The target is a DUF1579 domain-containing protein from Rhodanobacteraceae.

Target sequence: MKKHSKLFLATATLAALMGIGSSATATGINGAPASWLPAPLRLVGVWDVNVTLRDCVSGNAVATFPAMNQYAADGSQTEVGINMSPAARYPSFGTWHFIGLGKFASEFKFFRFNPDGSYAGTQEVQRTITLSHDANQFTTTASVAIYDPAHHLVKSGCATEAAVRR

Starting minibinder sequence: SDEAVALLTPPQREAAKHIVKVQFGISDDDEAERLLKANAPTILEAYEFIYANNEEERKHIKEVIRRAE

Backbone model:
């Protein structure tokens, strides 16, 4: 008998993240709709993200969790997520850039801690971001690399994300 | 199962319960404990994915999962 995941993860879809009243006005830079910006800047702003961790071979969902992203016009980004308790990871910092045709590349890194509080190394996440035509949603494919404190690669992982502009 | 979950250290158990709280959208610790025990193989698979930091830990958690199944 195949066990269906009892992680009835909310297949909390992008629709669930959008909240019904919030789609009326989405703000990019200086209060203007992001779709009015030049294409390389349309990712700028703050986003509510739903992350799905996936088995890299099968693509099967393993877990899902909310995260938040901020993208600044200077190509910097920040990210936090509740994949781990606050004691187990710090906020991340990273960079992003436009790669054409409504797509962006992004990477971020954060410090990791073992459940006993000891330093466990870093996690690096690289993403290809596909922005919606109205610039109010995006999806990603993402790869994860986890390094020990001596910076040896100890684990790889895969994820997808769906996001709604805040 | 109860026996498999008992093989986790107290910090590992709290991390596994954090996963339960996020996956099930709950905050109650007693409910998180119950759901961890009821869903141990699935939750520990996610734990291994999220928290296990080296091959030795991954092998250990996979063995705990096997005992829970």
């Amino acid at each position: 008998m195949k066990k269906h995941s009892k992680l009835f993860l909310a297949t909390a879809t992008l629709a669930a993240l959008m909240g019904i009243g919030s789609s009326a006005t989405a703000t990019g830079i200086n209060g203007a709709p992001a779709s009015w910006l030049p294409a390389p800047l349309r990712l700028v702003g703050v986003w509510d993200v739903n992350v799905t961790l996936r088995d890299c071979v099968s693509g099967n969902a393993v877990a899902t969790f909310p995260a938040m992203n901020q993208y600044a016009a200077d190509g910097s980004q920040t990210e936090v997520g509740i994949n781990m308790s606050p004691a187990a990871r710090y906020p991340s910092f990273g960079t992003w850039h436009f790669i054409g045709l409504g797509k962006f590349a992004s990477e971020f890194k954060f410090f990791r801690f073992n459940p006993d509080g000891s330093y466990a190394g870093t996690q690096e996440v690289q993403r290809t971001i596909t922005l919606s035509h109205d610039a109010n949603q995006f999806t990603t494919t993402a790869s994860v690399a986890i390094y020990d404190p001596a910076h040896h690669l100890v684990k790889s992982g895969c994820a997808t994300e769906a996001a709604v502009r805040r | 199962s109860d026996e498999a979950v008992a093989l986790l250290t107290p910090p590992q158990r709290e991390a596994a319960k954090h996963i339960v709280k996020v996956q099930f959208g709950i905050s109650d610790d007693d409910e998180a404990e119950r759901l961890l025990k009821a869903n141990a193989p699935t939750i520990l698979e996610a734990y291994e994915f999220i928290y296990a930091n080296n091959e030795e830990e991954r092998k250990h958690i996979k063995e705990v999962i096997r005992r829970a199944e």

All structures and binding effects described here are computed by a model, not measured.

The starting design serves as the template for P11I+F24I+N54G. Binder P11 rests against target P115, while F24 and N54 have no lasting contact with the target. This variant is predicted to bind far worse, and the model cannot place it with confidence. The substitutions remove a rigid proline, take away an aromatic ring and loosen a loop, so any of them could disturb the binder's shape.

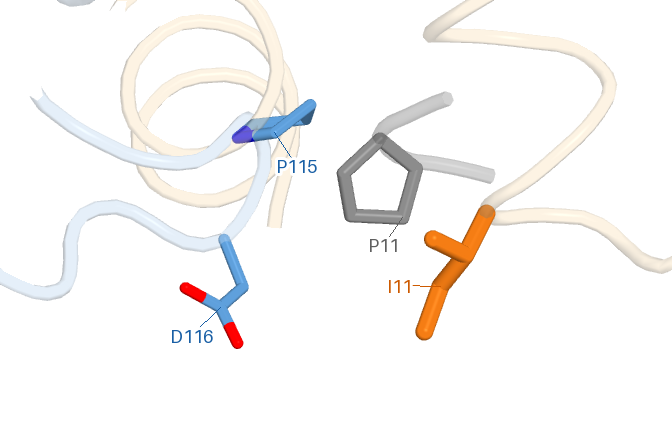
P11I near target P115 and D116, with the mutant laid onto the template's pose, the old side chain in gray, the new one in orange and target residues in blue. Each close-up shows one of several predicted models, with close polar atoms joined by dashes; the text counts only contacts that most of the models share.

In Q12N+P41V+E57Y, the original Q12 grazes target P115, E57 grazes target N114, and P41 makes no steady contact. Predicted binding moves sharply downward. No reliable pose emerges, and the faint original contacts do not explain so large a loss.

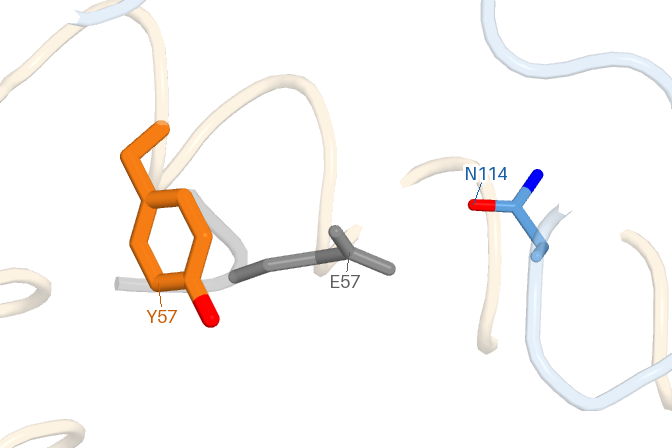
E57Y near target N114, with the mutant laid onto the template's pose.

P11D+S27D+I50F changes the proline beside target P115, a loop serine with no regular contact, and I50 in the third helix. I50 lies against target L53, N83 and M84, and its backbone hydrogen-bonds to target R112. Given these substitutions, predicted binding rises, and the mutant becomes the template.

D11 still meets P115, and D27 makes no contact. F50 keeps L53, N83 and the backbone bond, while trading M84 for target A63 and F65. The larger ring plausibly fills this mostly nonpolar pocket better, although it shares the credit with the two aspartates. Nearby, binder E48 and F49 lose their backbone bonds to target K155.

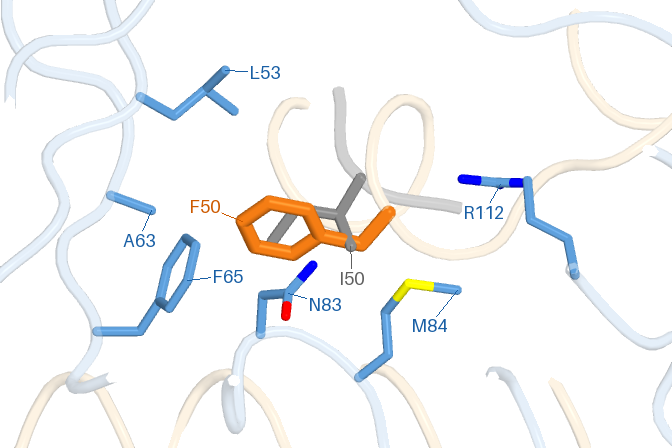
I50F among target L53, A63, F65, N83, M84 and R112.

E45L+E55P replaces a glutamate that touches target V62, close to the like-charged target D55, and another that starts the fourth helix without engaging the target. The variant is expected to bind worse. L45 keeps the V62 contact and P55 makes none. Backbone bonds to target K155 form, but binder E48 loses its salt bridge to that lysine and binder A52 loses its backbone bond to target R112. Leucine looks chemically suited to V62, so suspicion falls tentatively on the proline.

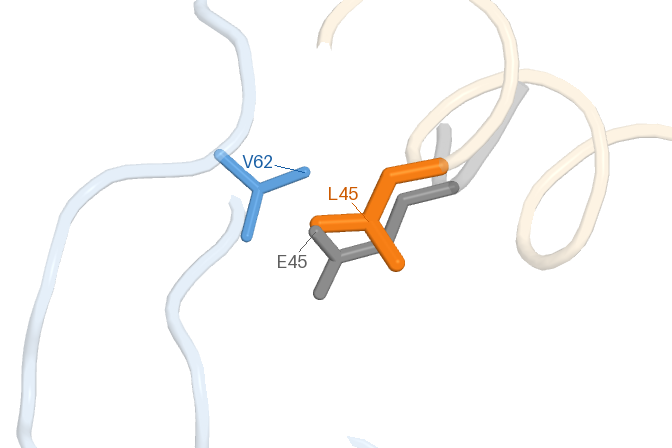
E45L beside target V62.

E55P+K62E alters two residues of the fourth helix, neither in steady contact with the target. The predicted direction for binding is downward. The new side chains also stay clear, while binder F50 picks up target M84 and the bond from A52 to target R112 again disappears. Proline is common to both of these losses, but it is usually tolerated at the start of a helix, and the contacts give no clear mechanism.

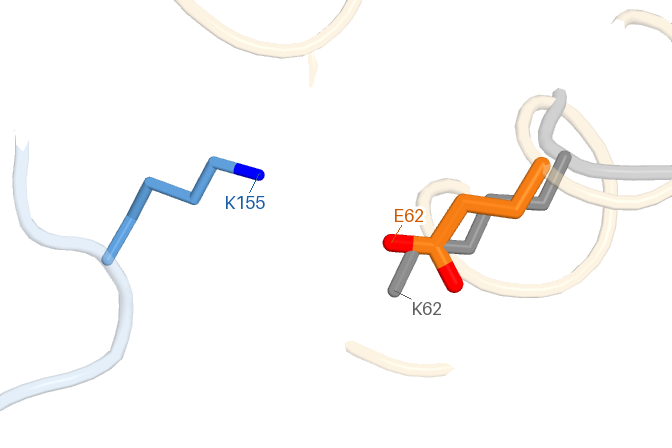
K62E near target K155.

E45D+E48K shortens the glutamate on target V62 and reverses the charge of the one paired with target K155. Modelled binding drops steeply. D45 hardly reaches V62, K48 has no stable partner, and several neighboring contacts go, including that of binder R58 with target V154. A likely reading is that aspartate gives up nonpolar contact while keeping an unfavorable charge near target D55, and that lysine is repelled by K155.

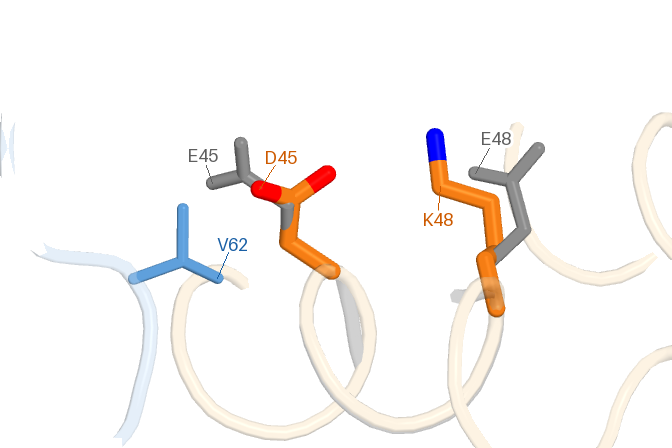
E45D+E48K with target V62, the old binder laid onto the new pose.

In Q23L+F49T, the original Q23 touches target A63 and hydrogen-bonds to the backbone of target T64. F49 spreads across target L53, V144, I146, K155, S156 and G157. The variant is predicted to bind far worse and has no dependable pose. Leucine cannot make a side-chain hydrogen bond, and threonine is much too small to cover the ring's footprint, so either could be responsible.

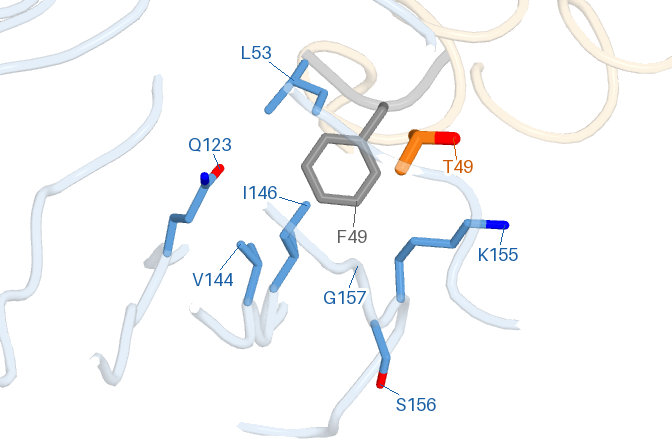
F49T with target L53, Q123, V144, I146, K155, S156 and G157.

Q23Y+F50V changes the same glutamine together with the phenylalanine seated among target L53, A63, F65 and N83. Computed binding heads far downward, again without a trustworthy placement. Valine would probably leave much of the pocket empty, and tyrosine may be too bulky to reproduce the bond to target T64.

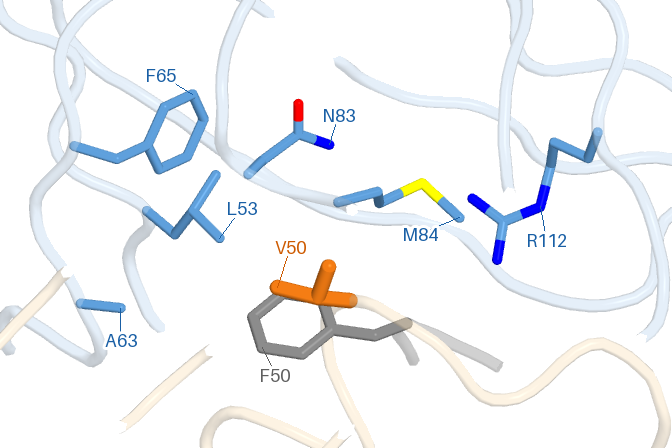
F50V with target L53, A63, F65, N83, M84 and R112.

A40V+I65R involves one residue each in the third and fourth helices, neither with a steady target contact. Predicted binding rises, and both substitutions pass into the template. V40 and R65 do not touch the target either. The backbone of binder F49 gains a bond to target R112 as A52 loses its own, and the salt bridge from E48 to target K155 lapses. The benefit may come indirectly from how the helices settle, but the contacts do not establish that.

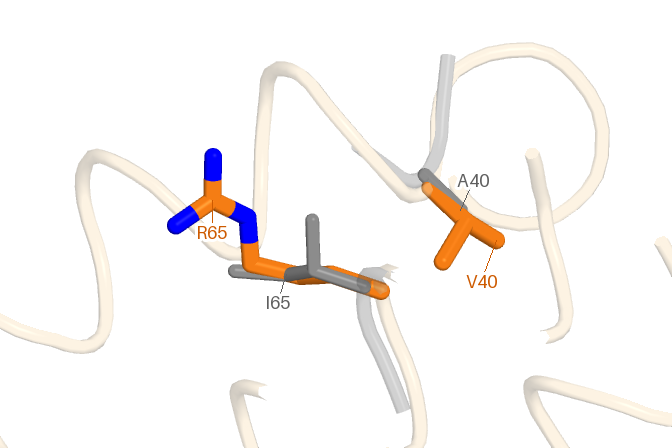
A40V+I65R, with no target residue close enough to be drawn.

D11E+A15T+P41K lengthens the aspartate lying on target P115 and replaces two residues that have no regular target contact. The variant is expected to bind far worse, and the model finds no convincing arrangement for the complex. Threonine branches close to the backbone and suits a helix less well than alanine, so A15T might unsettle the second helix, though this is only a guess.

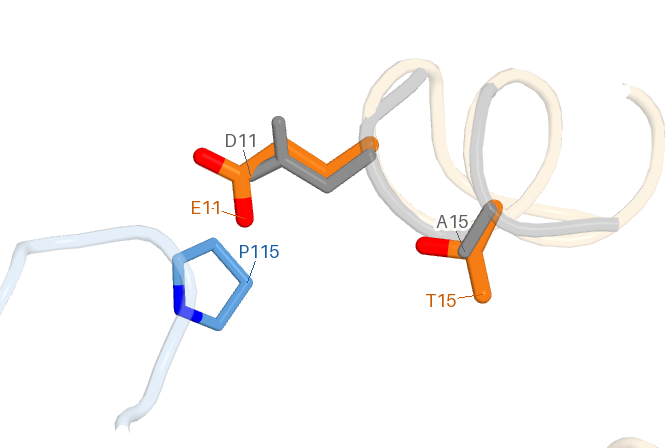
D11E+A15T near target P115, with the mutant laid onto the template's pose.

E55P+R58L pairs the proline substitution with a change at R58, which leans on target V154; E55 has no steady contact. The predicted trend in binding is downward. P55 skims V154, and L58 lies against target K155. The E48 salt bridge returns, but binder N53 loses a hydrogen bond to the backbone of target F113. E55P has now accompanied a loss with three different partners, which strengthens the case against it.

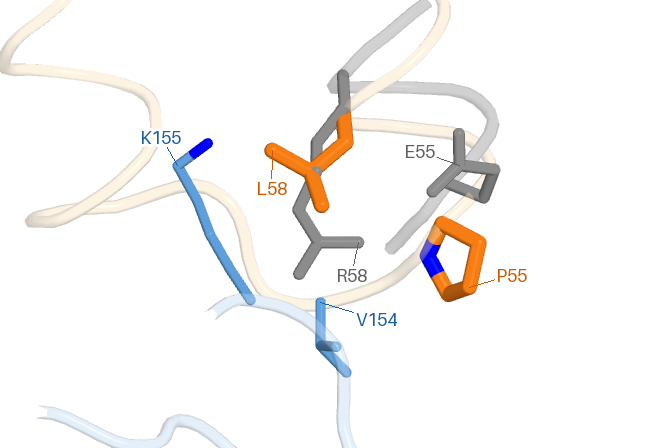
R58L+E55P beside target V154 and K155.

T9S+R58L combines the same change beside target V154 with one at a loop threonine that does not engage the target. Modelled binding stays about level, and the template is unchanged. S9 makes no contact, and L58 again sits on target K155. Binder E48 regains its salt bridge and A52 its bond to target R112, while F49 comes away from target V144 and I146. These shifts may cancel out. Leucine thus seems acceptable at position 58, pointing once more to proline in the previous mutant.

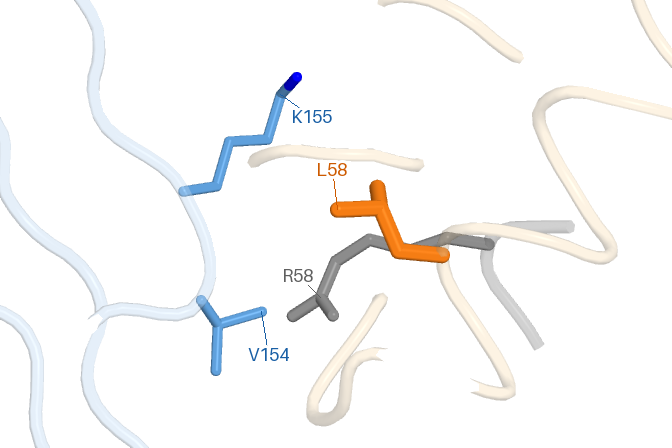
R58L beside target V154 and K155.

In V22I+F50L, the original V22 contacts target F65 and I82, and F50 occupies the pocket lined by target L53, A63, F65 and N83. The variant is predicted to bind worse. I22 keeps the valine's partners, but L50 no longer reaches A63 or F65. Binder F49 also loses its bond to target R112 and its contacts with I146 and S156. Like isoleucine before it, leucine appears to fill less of the pocket than phenylalanine does, though a cost from V22I cannot be excluded.

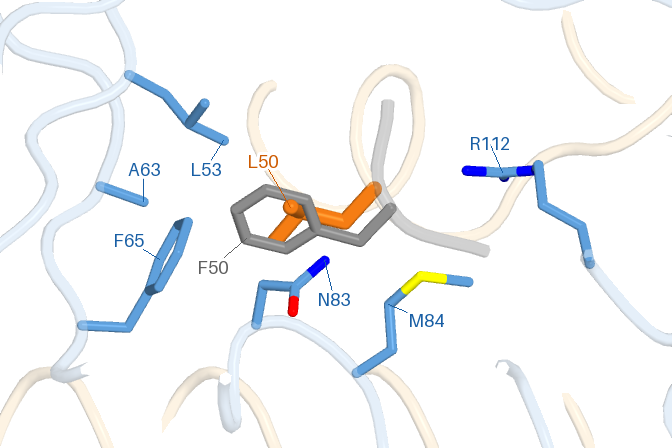
F50L among target L53, A63, F65, N83, M84 and R112.

I26V+P41K alters a loop residue and a residue of the third helix, neither in lasting contact with the target. Predicted binding moves in neither direction, so the template stays. The replacements make no contacts, and binder A52 recovers its backbone bond to target R112. Since P41K is tolerated here, D11E or A15T is the likelier source of the earlier loss with D11E+A15T+P41K.

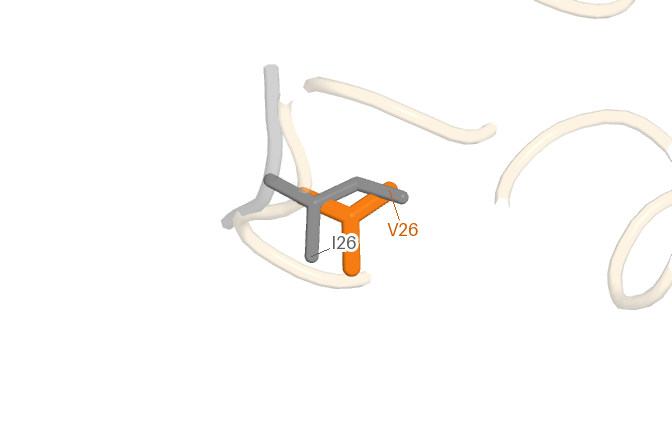
I26V, with no target residue close enough to be drawn.

E45L+R58L replaces the glutamate on target V62, near target D55, and the arginine on target V154. With this pair, predicted binding rises, and the mutant becomes the template. L45 stays on V62, and L58 touches both V154 and target K155. Binder E48 lies along K155 and forms the salt bridge, and A52 bonds to target R112, although F49 gives up target V144, I146 and S156.

Each leucine offers a nonpolar surface and removes a charge from beside a like one, which probably explains the gain. R58L brought no improvement alongside T9S, so E45L or the combination seems to matter. Both substitutions had previously fared worse in the company of E55P.

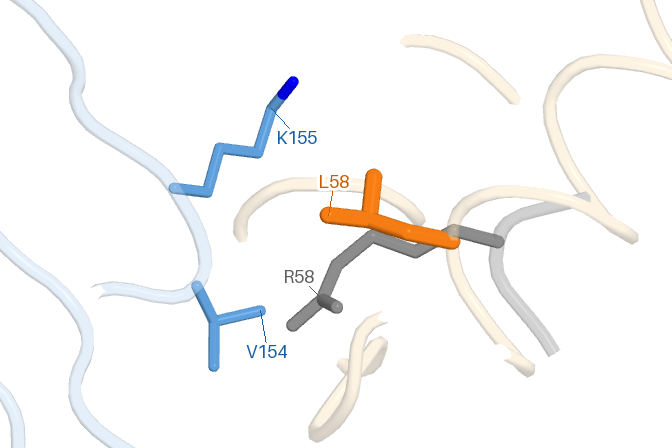
R58L against target V154 and K155.

A46L+L58F enlarges an alanine that just brushes target V62 and A63, and the leucine on target V154 and K155. The variant is expected to bind worse. L46 presses on A63, and F58 keeps the leucine's partners. However, binder Q23 loses its contact with A63, E48 lies less closely along K155, and F49 loses its bond to target R112. The extra bulk seems to displace existing contacts.

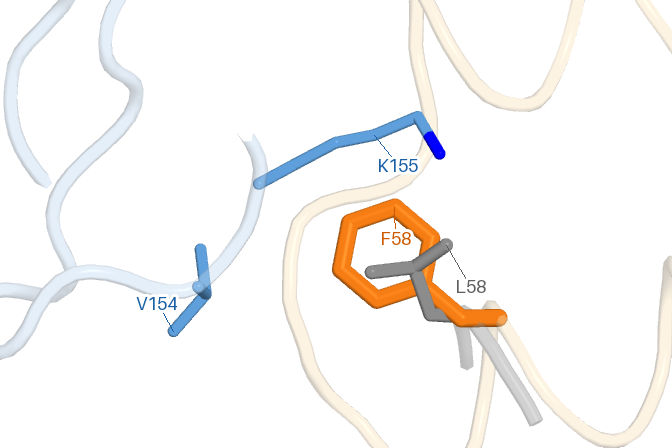
L58F against target V154 and K155.

In Y51A+E55I, the original Y51 lies on target M84 and A88 and hydrogen-bonds to the backbone of target S85, while E55 grazes target L153 and V154. Computed binding goes steeply downward. The binder shifts on the target, leaving A51 in only slight contact with target R112 and I55 with V154. Alanine has neither the ring nor the hydroxyl of tyrosine, which is the likeliest cause, though position 55 may contribute.

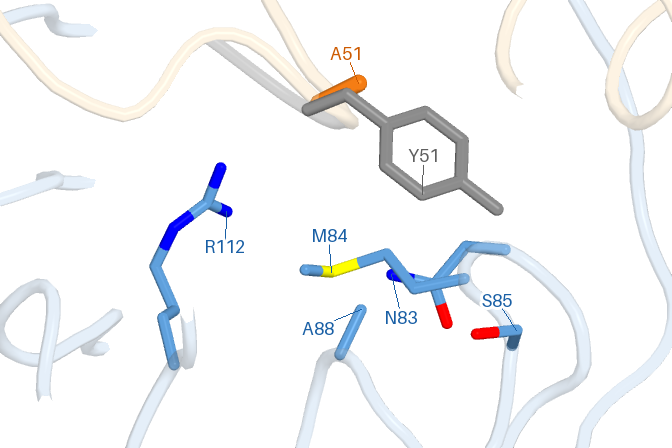
Y51A with target N83, M84, S85, A88 and R112.

E48Q+F49Q neutralizes the glutamate paired with target K155 and replaces the ring lying on target L53, K155 and G157, at a position whose backbone bonds to target R112. Predicted binding drops sharply. Q48 only skims K155, and Q49 makes glancing contacts with target L53, R54, V62, I146 and K155. Both F49's and A52's former backbone bonds to R112 are gone. An earlier template improved despite losing the salt bridge, so exchanging a broad nonpolar ring for a polar amide is probably the larger cost.

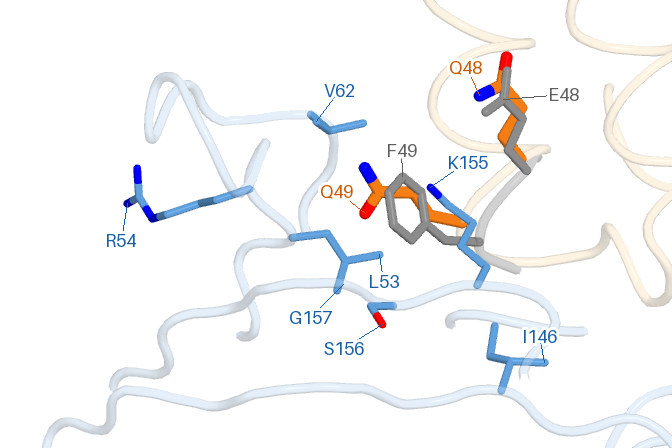
F49Q+E48Q with target L53, R54, V62, I146, K155, S156 and G157.

Q23R+A46R+F49L changes the glutamine bonded to target T64, the alanine at the edge of target V62 and A63, and the phenylalanine on target L53, K155 and G157. The variant is predicted to bind far worse, with no credible pose. Two long, positive side chains may crowd the area around A63, and leucine may not match the ring's flat surface; their effects cannot be separated.

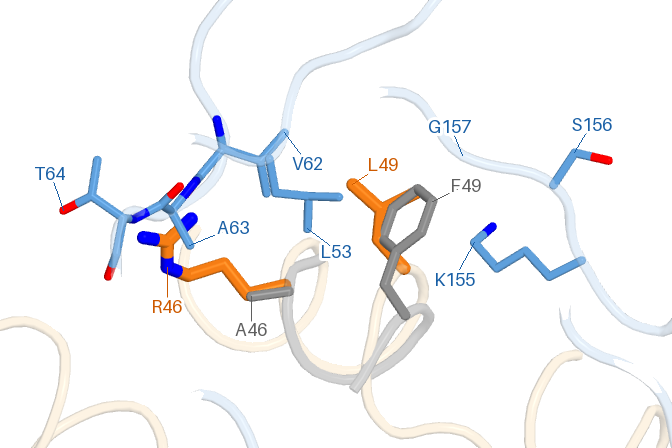
F49L+A46R with target L53, V62, A63, T64, K155, S156 and G157, the mutant laid onto the template's pose.

The best design overall is the template reached with E45L+R58L, carrying P11D+S27D+A40V+E45L+I50F+R58L+I65R relative to the start. It is predicted to bind far better than the starting design, and its interface is modelled with confidence.

Final sequence: SDEAVALLTPDQREAAKHIVKVQFGIDDDDEAERLLKANVPTILLAYEFFYANNEEELKHIKEVRRRAE

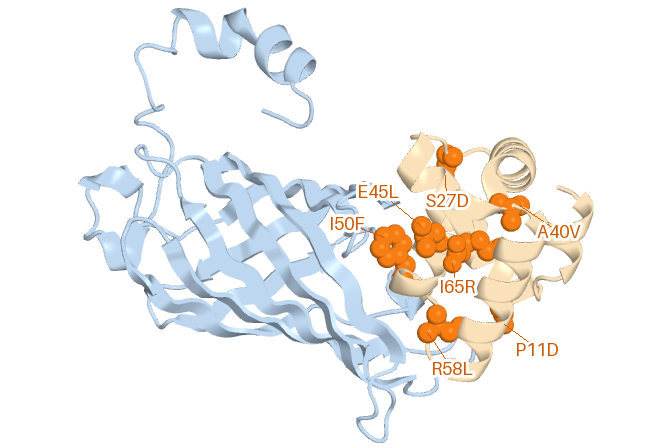
The whole final complex, with the target in pale blue, the binder in pale orange and the side chains that differ from the start as orange spheres.

For this target, the predictions favor three consecutive aromatic residues in the binder's third helix. F49 covers target L53, K155 and G157; F50 fills the pocket of target L53, A63, F65 and N83; and Y51 lies on target M84 and A88 while bonding to the backbone of S85. The binder's backbone at positions 49, 50 and 52 hydrogen-bonds to target R112, and the polar N53 bonds to R112 and target N114.

Around this core, the models prefer leucine at position 45 against target V62 and at position 58 against target V154 and K155, with an acidic E48 facing that lysine. The second helix contributes D11 on target P115, H18 on target M84, a small nonpolar V22 on target F65 and I82, and Q23 bonded to the backbone of target T64.

The predictions disfavor smaller or polar replacements for the aromatic residues, replacement of Q23, proline at position 55, a short acid at 45 with a positive charge at 48, and added bulk at 46 and 58. Every substitution was tested alongside others, so these preferences are inferences, firmest where different mutants agree, as at positions 49, 50 and 55.